Target, a ComEA family DNA-binding protein from Wohlfahrtiimonas (possibly one domain of it): MKIIKIATFLLATLGFISTASALNINTADAPTLSAELKGIGMTKAEAIVSFRTEHGPFSEPNDLIAVPGIGPKIIEMIQDQITFEDTNTAVSEPAQ

Starting nanobody (VHH): EVQLVESGGGLVQAGGSLRLSCVASGITIENDQVAWYRQPPGNERDWVATIALGRTAYADSVKGRFTVSRDNAKNTLYLQMNSLEPEDTATYYCWDYDRDIWGQGTLVTVSS

A model of the two together, with the target as the first chain:
């Protein structure tokens, strides 16, 4: 993870190294969720991954109430540590 | 014995409304994480809505049409279903996560 301040490309968001701290609740794997989130052990992390895989992505912190074992207290503890979308706006994936 | 019993299902026309009830016996659900799930014919059980204390969450397919609520004096969980569509046809179950108990289900059929 090298910080490349390619200011010549004028990426106004380069001041954010969001990928290093972006804990996307919809894409992070269970070990990462367990390691980074307060009150989330491996069991709860696996429940998060299972739920989003089966029922679709979360849109906001309150949606996590749907995950078995994740109640209001846990949501309050982690809501500031998570995002629900990637902050990467580079679109460079050809279909195929 | 501890059990959850759903009721209120039935046949309803598209666009109509139903209110489902889930009455808990032998336990108090006030502080539990409780949810509604549904199983469409021939398909897997899908999450619908959850309530825990003062927080609620809904599946995208039902947001704005369904409301989960709880009457603690009656020890009952409710699901108000409005603007019903044929795709809402399913057996609806309530689930108490803290106790790991499911109800027996109540069938909702939405005709076009």
């Amino acid at each position: 993870m090298k910080i490349i301040k390619i200011a010549t490309f004028l990426l106004a968001t380069l001041g954010f190294i969001s990928t290093a701290s972006a804990l996307n609740i919809n894409t992070a794997d269970a070990p990462t969720l367990s390691a980074e989130l307060k009150g989330i052990g491996m069991t709860k992390a696996e429940a998060i991954v299972s739920f989003r895989t089966e029922h679709g992505p979360f849109s906001e912190p309150n949606d996590l109430i749907a995950v078995p074992g994740i109640g209001p207290k846990i949501i309050e503890m982690i809501q500031d540590q998570i995002t629900f979308e990637d902050t990467n706006t580079a679109v460079s994936e050809p279909a195929q | 014995e501890v059990q959850l019993v759903e009721s209120g299902g039935g046949l309803v026309q598209a666009g109509g409304s139903l209110r489902l009830s889930c009455v808990a016996s032998g336990i108090t659900i006030e502080n539990d994480q409780v949810a509604w799930y549904r199983q469409p014919p021939g398909n897997e059980r899908d999450w619908v809505a959850t309530i825990a204390l003062g927080r609620t969450a809904y599946a995208d397919s039902v947001k704005g049409r369904f409301t989960v609520s709880r009457d603690n004096a009656k020890n009952t969980l409710y699901l108000q279903m409005n603007s019903l569509e044929p795709e809402d046809t399913a057996t609806y179950y309530c689930w108490d996560y803290d106790r790991d108990i499911w109800g027996q289900g109540t069938l909702v059929t939405v005709s076009s």

The site spans target residues Phe51, His55, Asn62, Asp63, Ile65, Ala66, Pro72 and Ile75 in helices, and Ser59 and Val67 through Ile70 in loops. The nanobody meets it with Gln33 in CDR1, several CDR2 residues, Tyr97 in CDR3, and framework residues Trp47 and Lys63. Numbering runs sequentially along each chain, without an antibody scheme.

All structures here are models, and effects on binding are predicted by scoring their interfaces rather than measured. Each mutant is compared with the parent, the best design up to that point.

## Mutant 1: R55K

R55K is level with the parent by the score. The binder's Arg55, in CDR2, hydrogen-bonds to target Asn62 and lies against Asn62, Ile65, Pro72 and Ile75. Lysine keeps only the packing with Asn62 and Ile65, suggesting that the hydrogen bond and longer reach add little overall. Arginine stays.

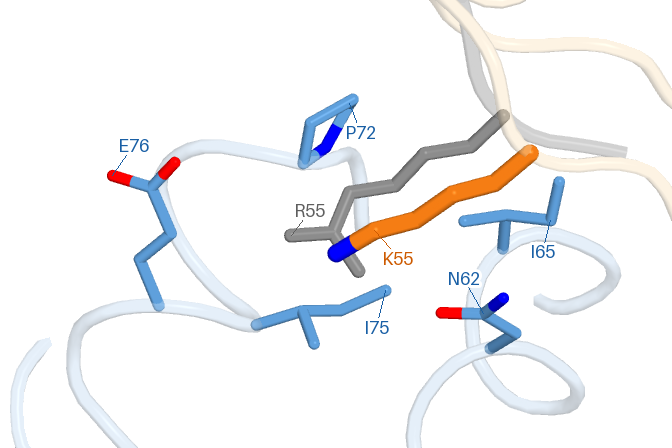
R55K near target Asn62, Ile65, Pro72 and Ile75, with the old side chain gray, the new one orange and target residues blue. Throughout, dashed lines are the polar contacts of just the one model drawn; the text follows the consensus of the predictions, so the two can differ.

## Mutant 2: R55F

By the score, R55F is greatly inferior. Arginine's contacts along the target's Asn62 and Ile65 give way to a model with no reliable binding arrangement. A broad, rigid ring may fit poorly where a flexible chain can settle.

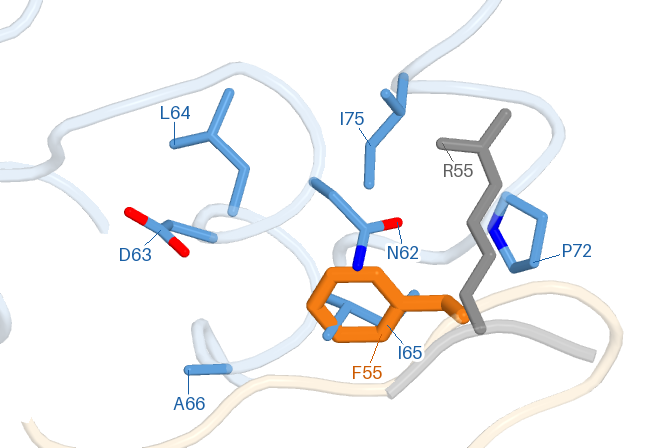
R55F overlaid on the parent's pose, near target Asn62, Ile65, Pro72 and Ile75.

## Mutant 3: L53G

L53G is superior by the score and becomes the parent. The binder's Leu53 rests on target Pro72, whereas glycine only grazes it. Less contact does not by itself explain a gain; glycine may let the CDR2 turn adopt a more comfortable shape.

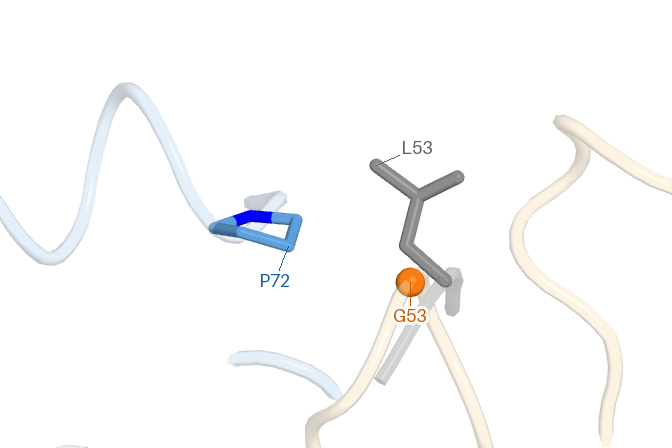
L53G beside target Pro72.

## Mutant 4: A57Y

The A57Y mutant is inferior by a wide margin. In the parent, CDR2 residue Ala57 sits against target Asp63 and Ile65. With tyrosine, the nanobody cannot be placed with confidence, probably because a space suited to a methyl group cannot take a ring.

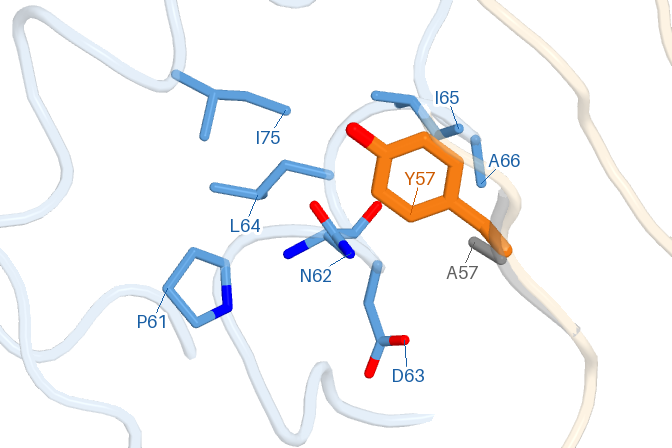
A57Y superimposed on the parent's pose, near target Asn62, Asp63, Ile65 and Ala66.

## Mutant 5: Y97K

Y97K proves far inferior by the score. The binder's Tyr97 covers target Ala66, Val67 and Pro68 and hydrogen-bonds to the Ala66 backbone. The lysine mutant has no dependable docked structure. A charged amine is likely a poor partner for this nonpolar patch.

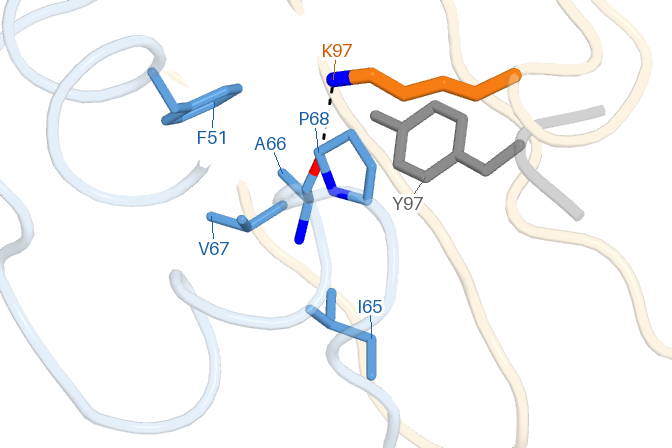
Y97K near target Ala66, Val67 and Pro68.

## Mutant 6: Q33F

With Q33F, the design is sharply inferior to the parent. The binder's Gln33 hydrogen-bonds to the backbone of target Ile65, Val67, Gly69 and Ile70. Phenylalanine can make none of these bonds, and the modelled placement becomes uncertain. The loop's exposed backbone seems to need a polar partner, though the ring's bulk may also hurt.

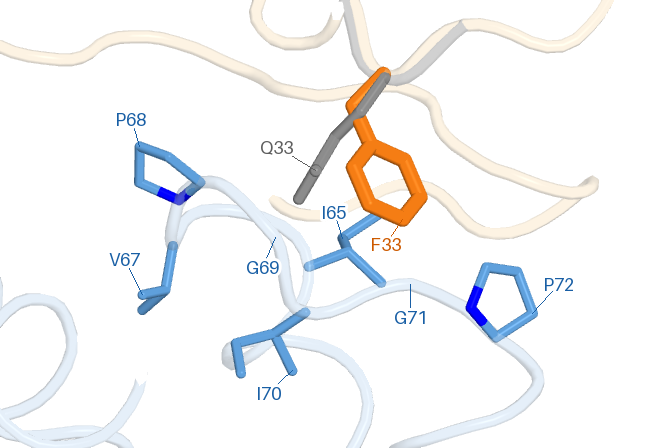
Q33F laid over the parent's pose, near target Ile65, Val67, Gly69 and Ile70.

## Mutant 7: Y97M

The score rates Y97M superior, and the edit is carried forward. Methionine gives up tyrosine's hydrogen bond to the backbone of target Ala66 but still lies against Ala66 and Pro68. A flexible, uncharged chain may follow this nonpolar surface better than a ring does.

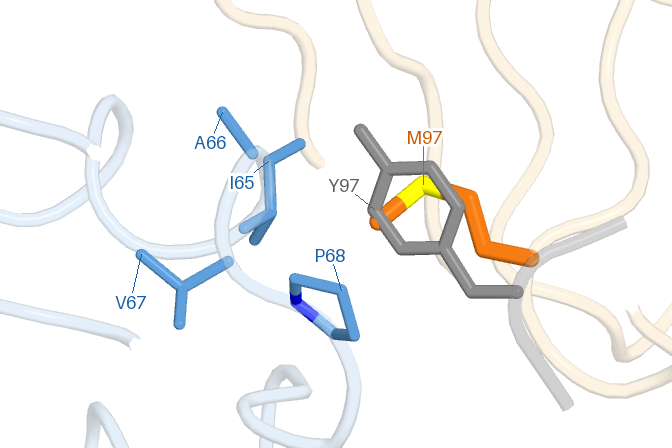
Y97M beside target Ala66, Val67 and Pro68.

## Mutant 8: A57L

A57L comes out far inferior to the parent. Leucine touches target Asp63 and Ile65, as alanine does, but the nanobody shifts on the target. Together with A57Y, this suggests that extra bulk here displaces the binder.

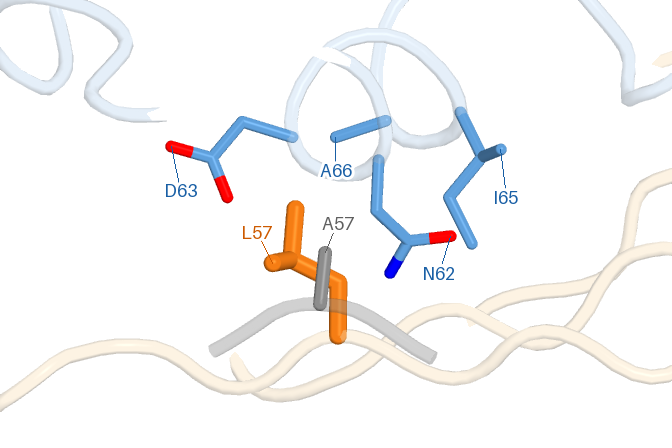
A57L next to target Asn62, Asp63, Ile65 and Ala66.

## Mutant 9: R55L

R55L is superior by the score, giving a new parent. In the outgoing parent, the binder's Arg55 has a salt bridge to target Glu76 as well as its hydrogen bond to Asn62. Leucine loses both, along with the Ile75 contact, and keeps the packing on Asn62, Ile65 and Pro72. A compact hydrophobic group on Ile65 and Pro72 appears to be worth more than those polar links, which compete with water.

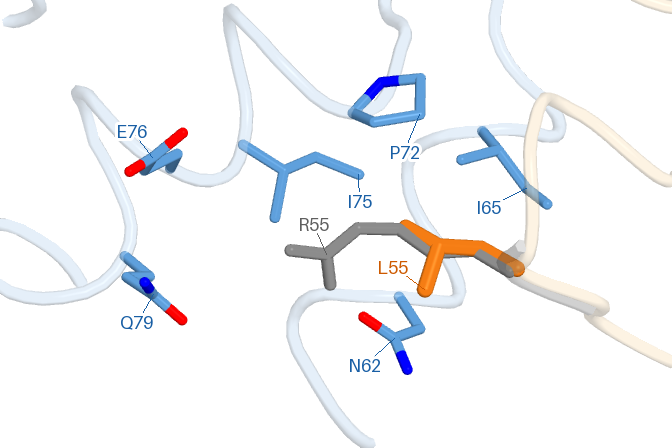
R55L among target Asn62, Ile65, Pro72, Ile75 and Glu76.

## Mutant 10: L55P

Against this parent, L55P is inferior. Proline retains leucine's contacts with target Ile65 and Pro72 but no longer reaches Asn62. Its shorter reach and its constraint on the CDR2 backbone could both contribute.

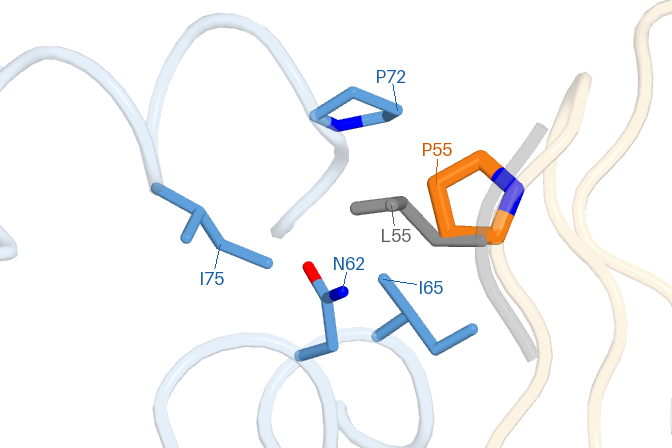
L55P near target Asn62, Ile65, Pro72 and Ile75.

## Mutant 11: L55F

L55F is markedly inferior by the score. Phenylalanine touches target Asn62, Ile65 and Pro72, like leucine, and adds Ile75, so lost contacts do not explain the result. As with R55F, the ring's size or shape may be the problem.

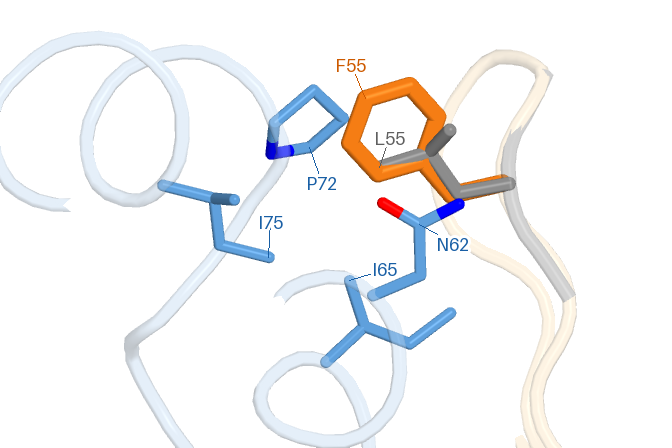
L55F against target Asn62, Ile65, Pro72 and Ile75.

## Mutant 12: G54D

G54D leaves the score essentially unchanged. Neither glycine nor aspartate at this CDR2 position makes a consistent contact with the target, which may be why the added charge is tolerated. The parent keeps glycine.

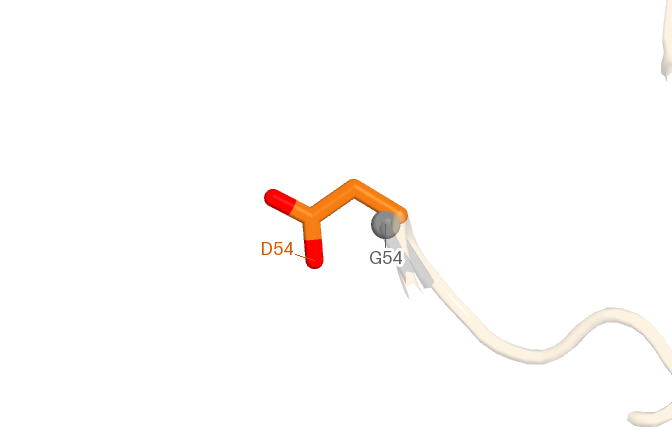
G54D, with no target residue near enough to draw.

## Mutant 13: M97Y

The reversion M97Y is inferior by the score. In the current parent, the binder's Met97 spans target Ala66, Val67 and Pro68, while the restored tyrosine meets only Pro68. The binder's Gln33 gains contact with Pro68, and its Glu44 comes close to the like-charged target Glu54. Reduced coverage and charge repulsion may each play a part.

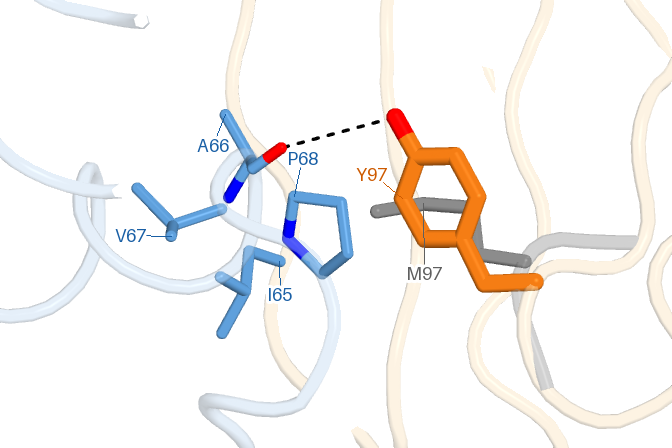
M97Y near target Ala66, Val67 and Pro68.

## Mutant 14: L55Q

By the score, L55Q is inferior to the parent. Glutamine keeps leucine's contacts with target Asn62 and Pro72 but loses Ile65. The two side chains are similar in size, so the result points to the value of nonpolar packing on that isoleucine.

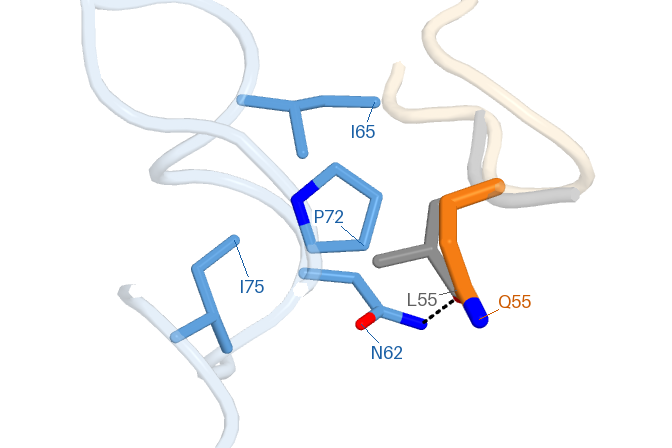
L55Q beside target Asn62, Ile65, Pro72 and Ile75.

## Mutant 15: A57E

A57E yields a far inferior mutant. Alanine's fit against target Asp63 and Ile65 is replaced by an unreliable placement of the nanobody. Glutamate may be repelled by Asp63, but uncharged tyrosine and leucine also fare badly, making size the likelier common cause.

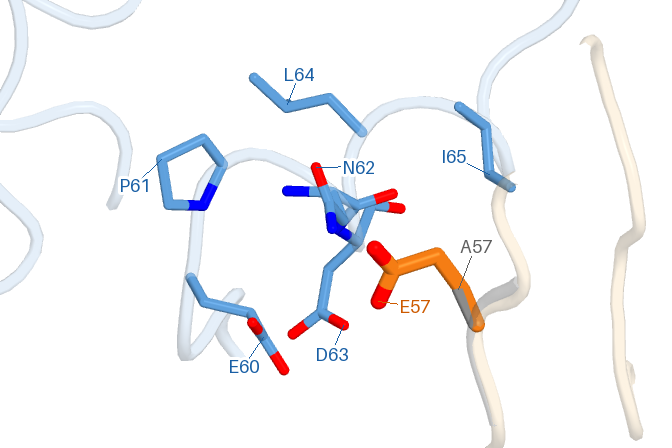
A57E overlaid on the parent's pose, near target Glu60, Asn62, Asp63 and Ile65.

## Mutant 16: M97F

The score finds M97F inferior, so methionine stays. Phenylalanine keeps the contact with target Pro68 but loses Ala66 and Val67, while the binder's Gln33 again picks up Pro68. The resemblance to M97Y suggests that the ring, more than tyrosine's hydroxyl, is the drawback.

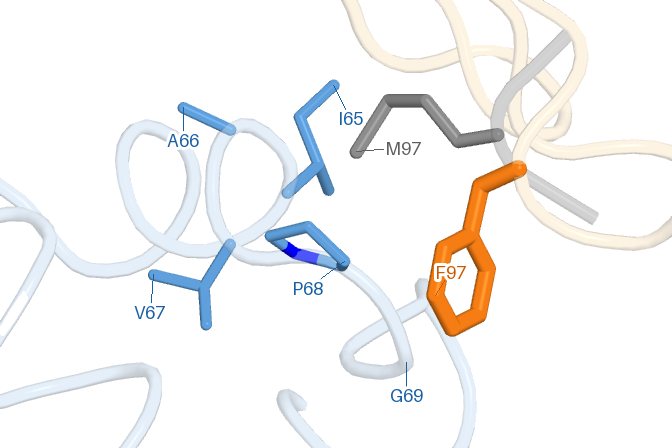
M97F near target Ala66, Val67 and Pro68.

## The final design and what the target favors

The best design carries L53G/R55L/Y97M. It is far superior to the starting nanobody by the score, and its interface is predicted with confidence.

Final sequence: EVQLVESGGGLVQAGGSLRLSCVASGITIENDQVAWYRQPPGNERDWVATIAGGLTAYADSVKGRFTVSRDNAKNTLYLQMNSLEPEDTATYYCWDMDRDIWGQGTLVTVSS

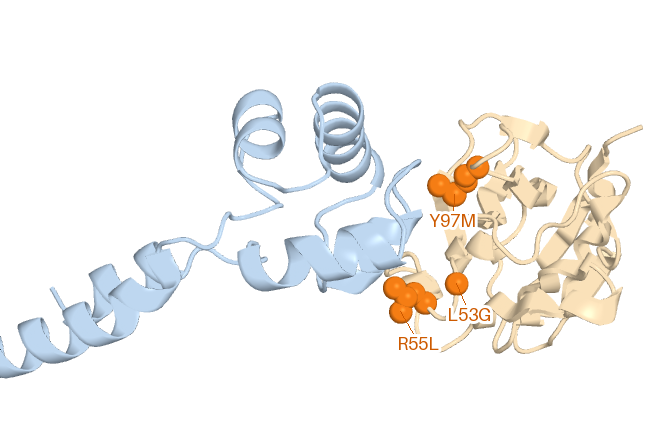
The final complex, with the target pale blue, the binder pale orange and the side chains that differ from the start as orange spheres.

The predictions favor a polar anchor surrounded by modestly sized nonpolar side chains. The anchor is the binder's Gln33, hydrogen-bonded to the backbone of target Ile65, Val67, Gly69 and Ile70. Binder position 55 does best with leucine, lying on target Asn62, Ile65 and Pro72. Position 97 does best with methionine, across target Ala66, Val67 and Pro68. Position 57 needs to stay small, as alanine, against target Asp63 and Ile65, and glycine is preferred to leucine at 53.

Several unedited binder residues complete the modelled interface, though their individual importance is untested. Trp47 rests on target Phe51, His55 and Ala66, and Asp46 hydrogen-bonds to target His55. Thr50 and Ala52 meet target Ile65, and Trp95 meets target Pro68.

The largest predicted penalties come from phenylalanine at binder position 33 or 55, lysine at 97, and each larger side chain tried at 57. Proline or glutamine at 55 and aromatic rings at 97 cost less, but the predictions favor avoiding them too.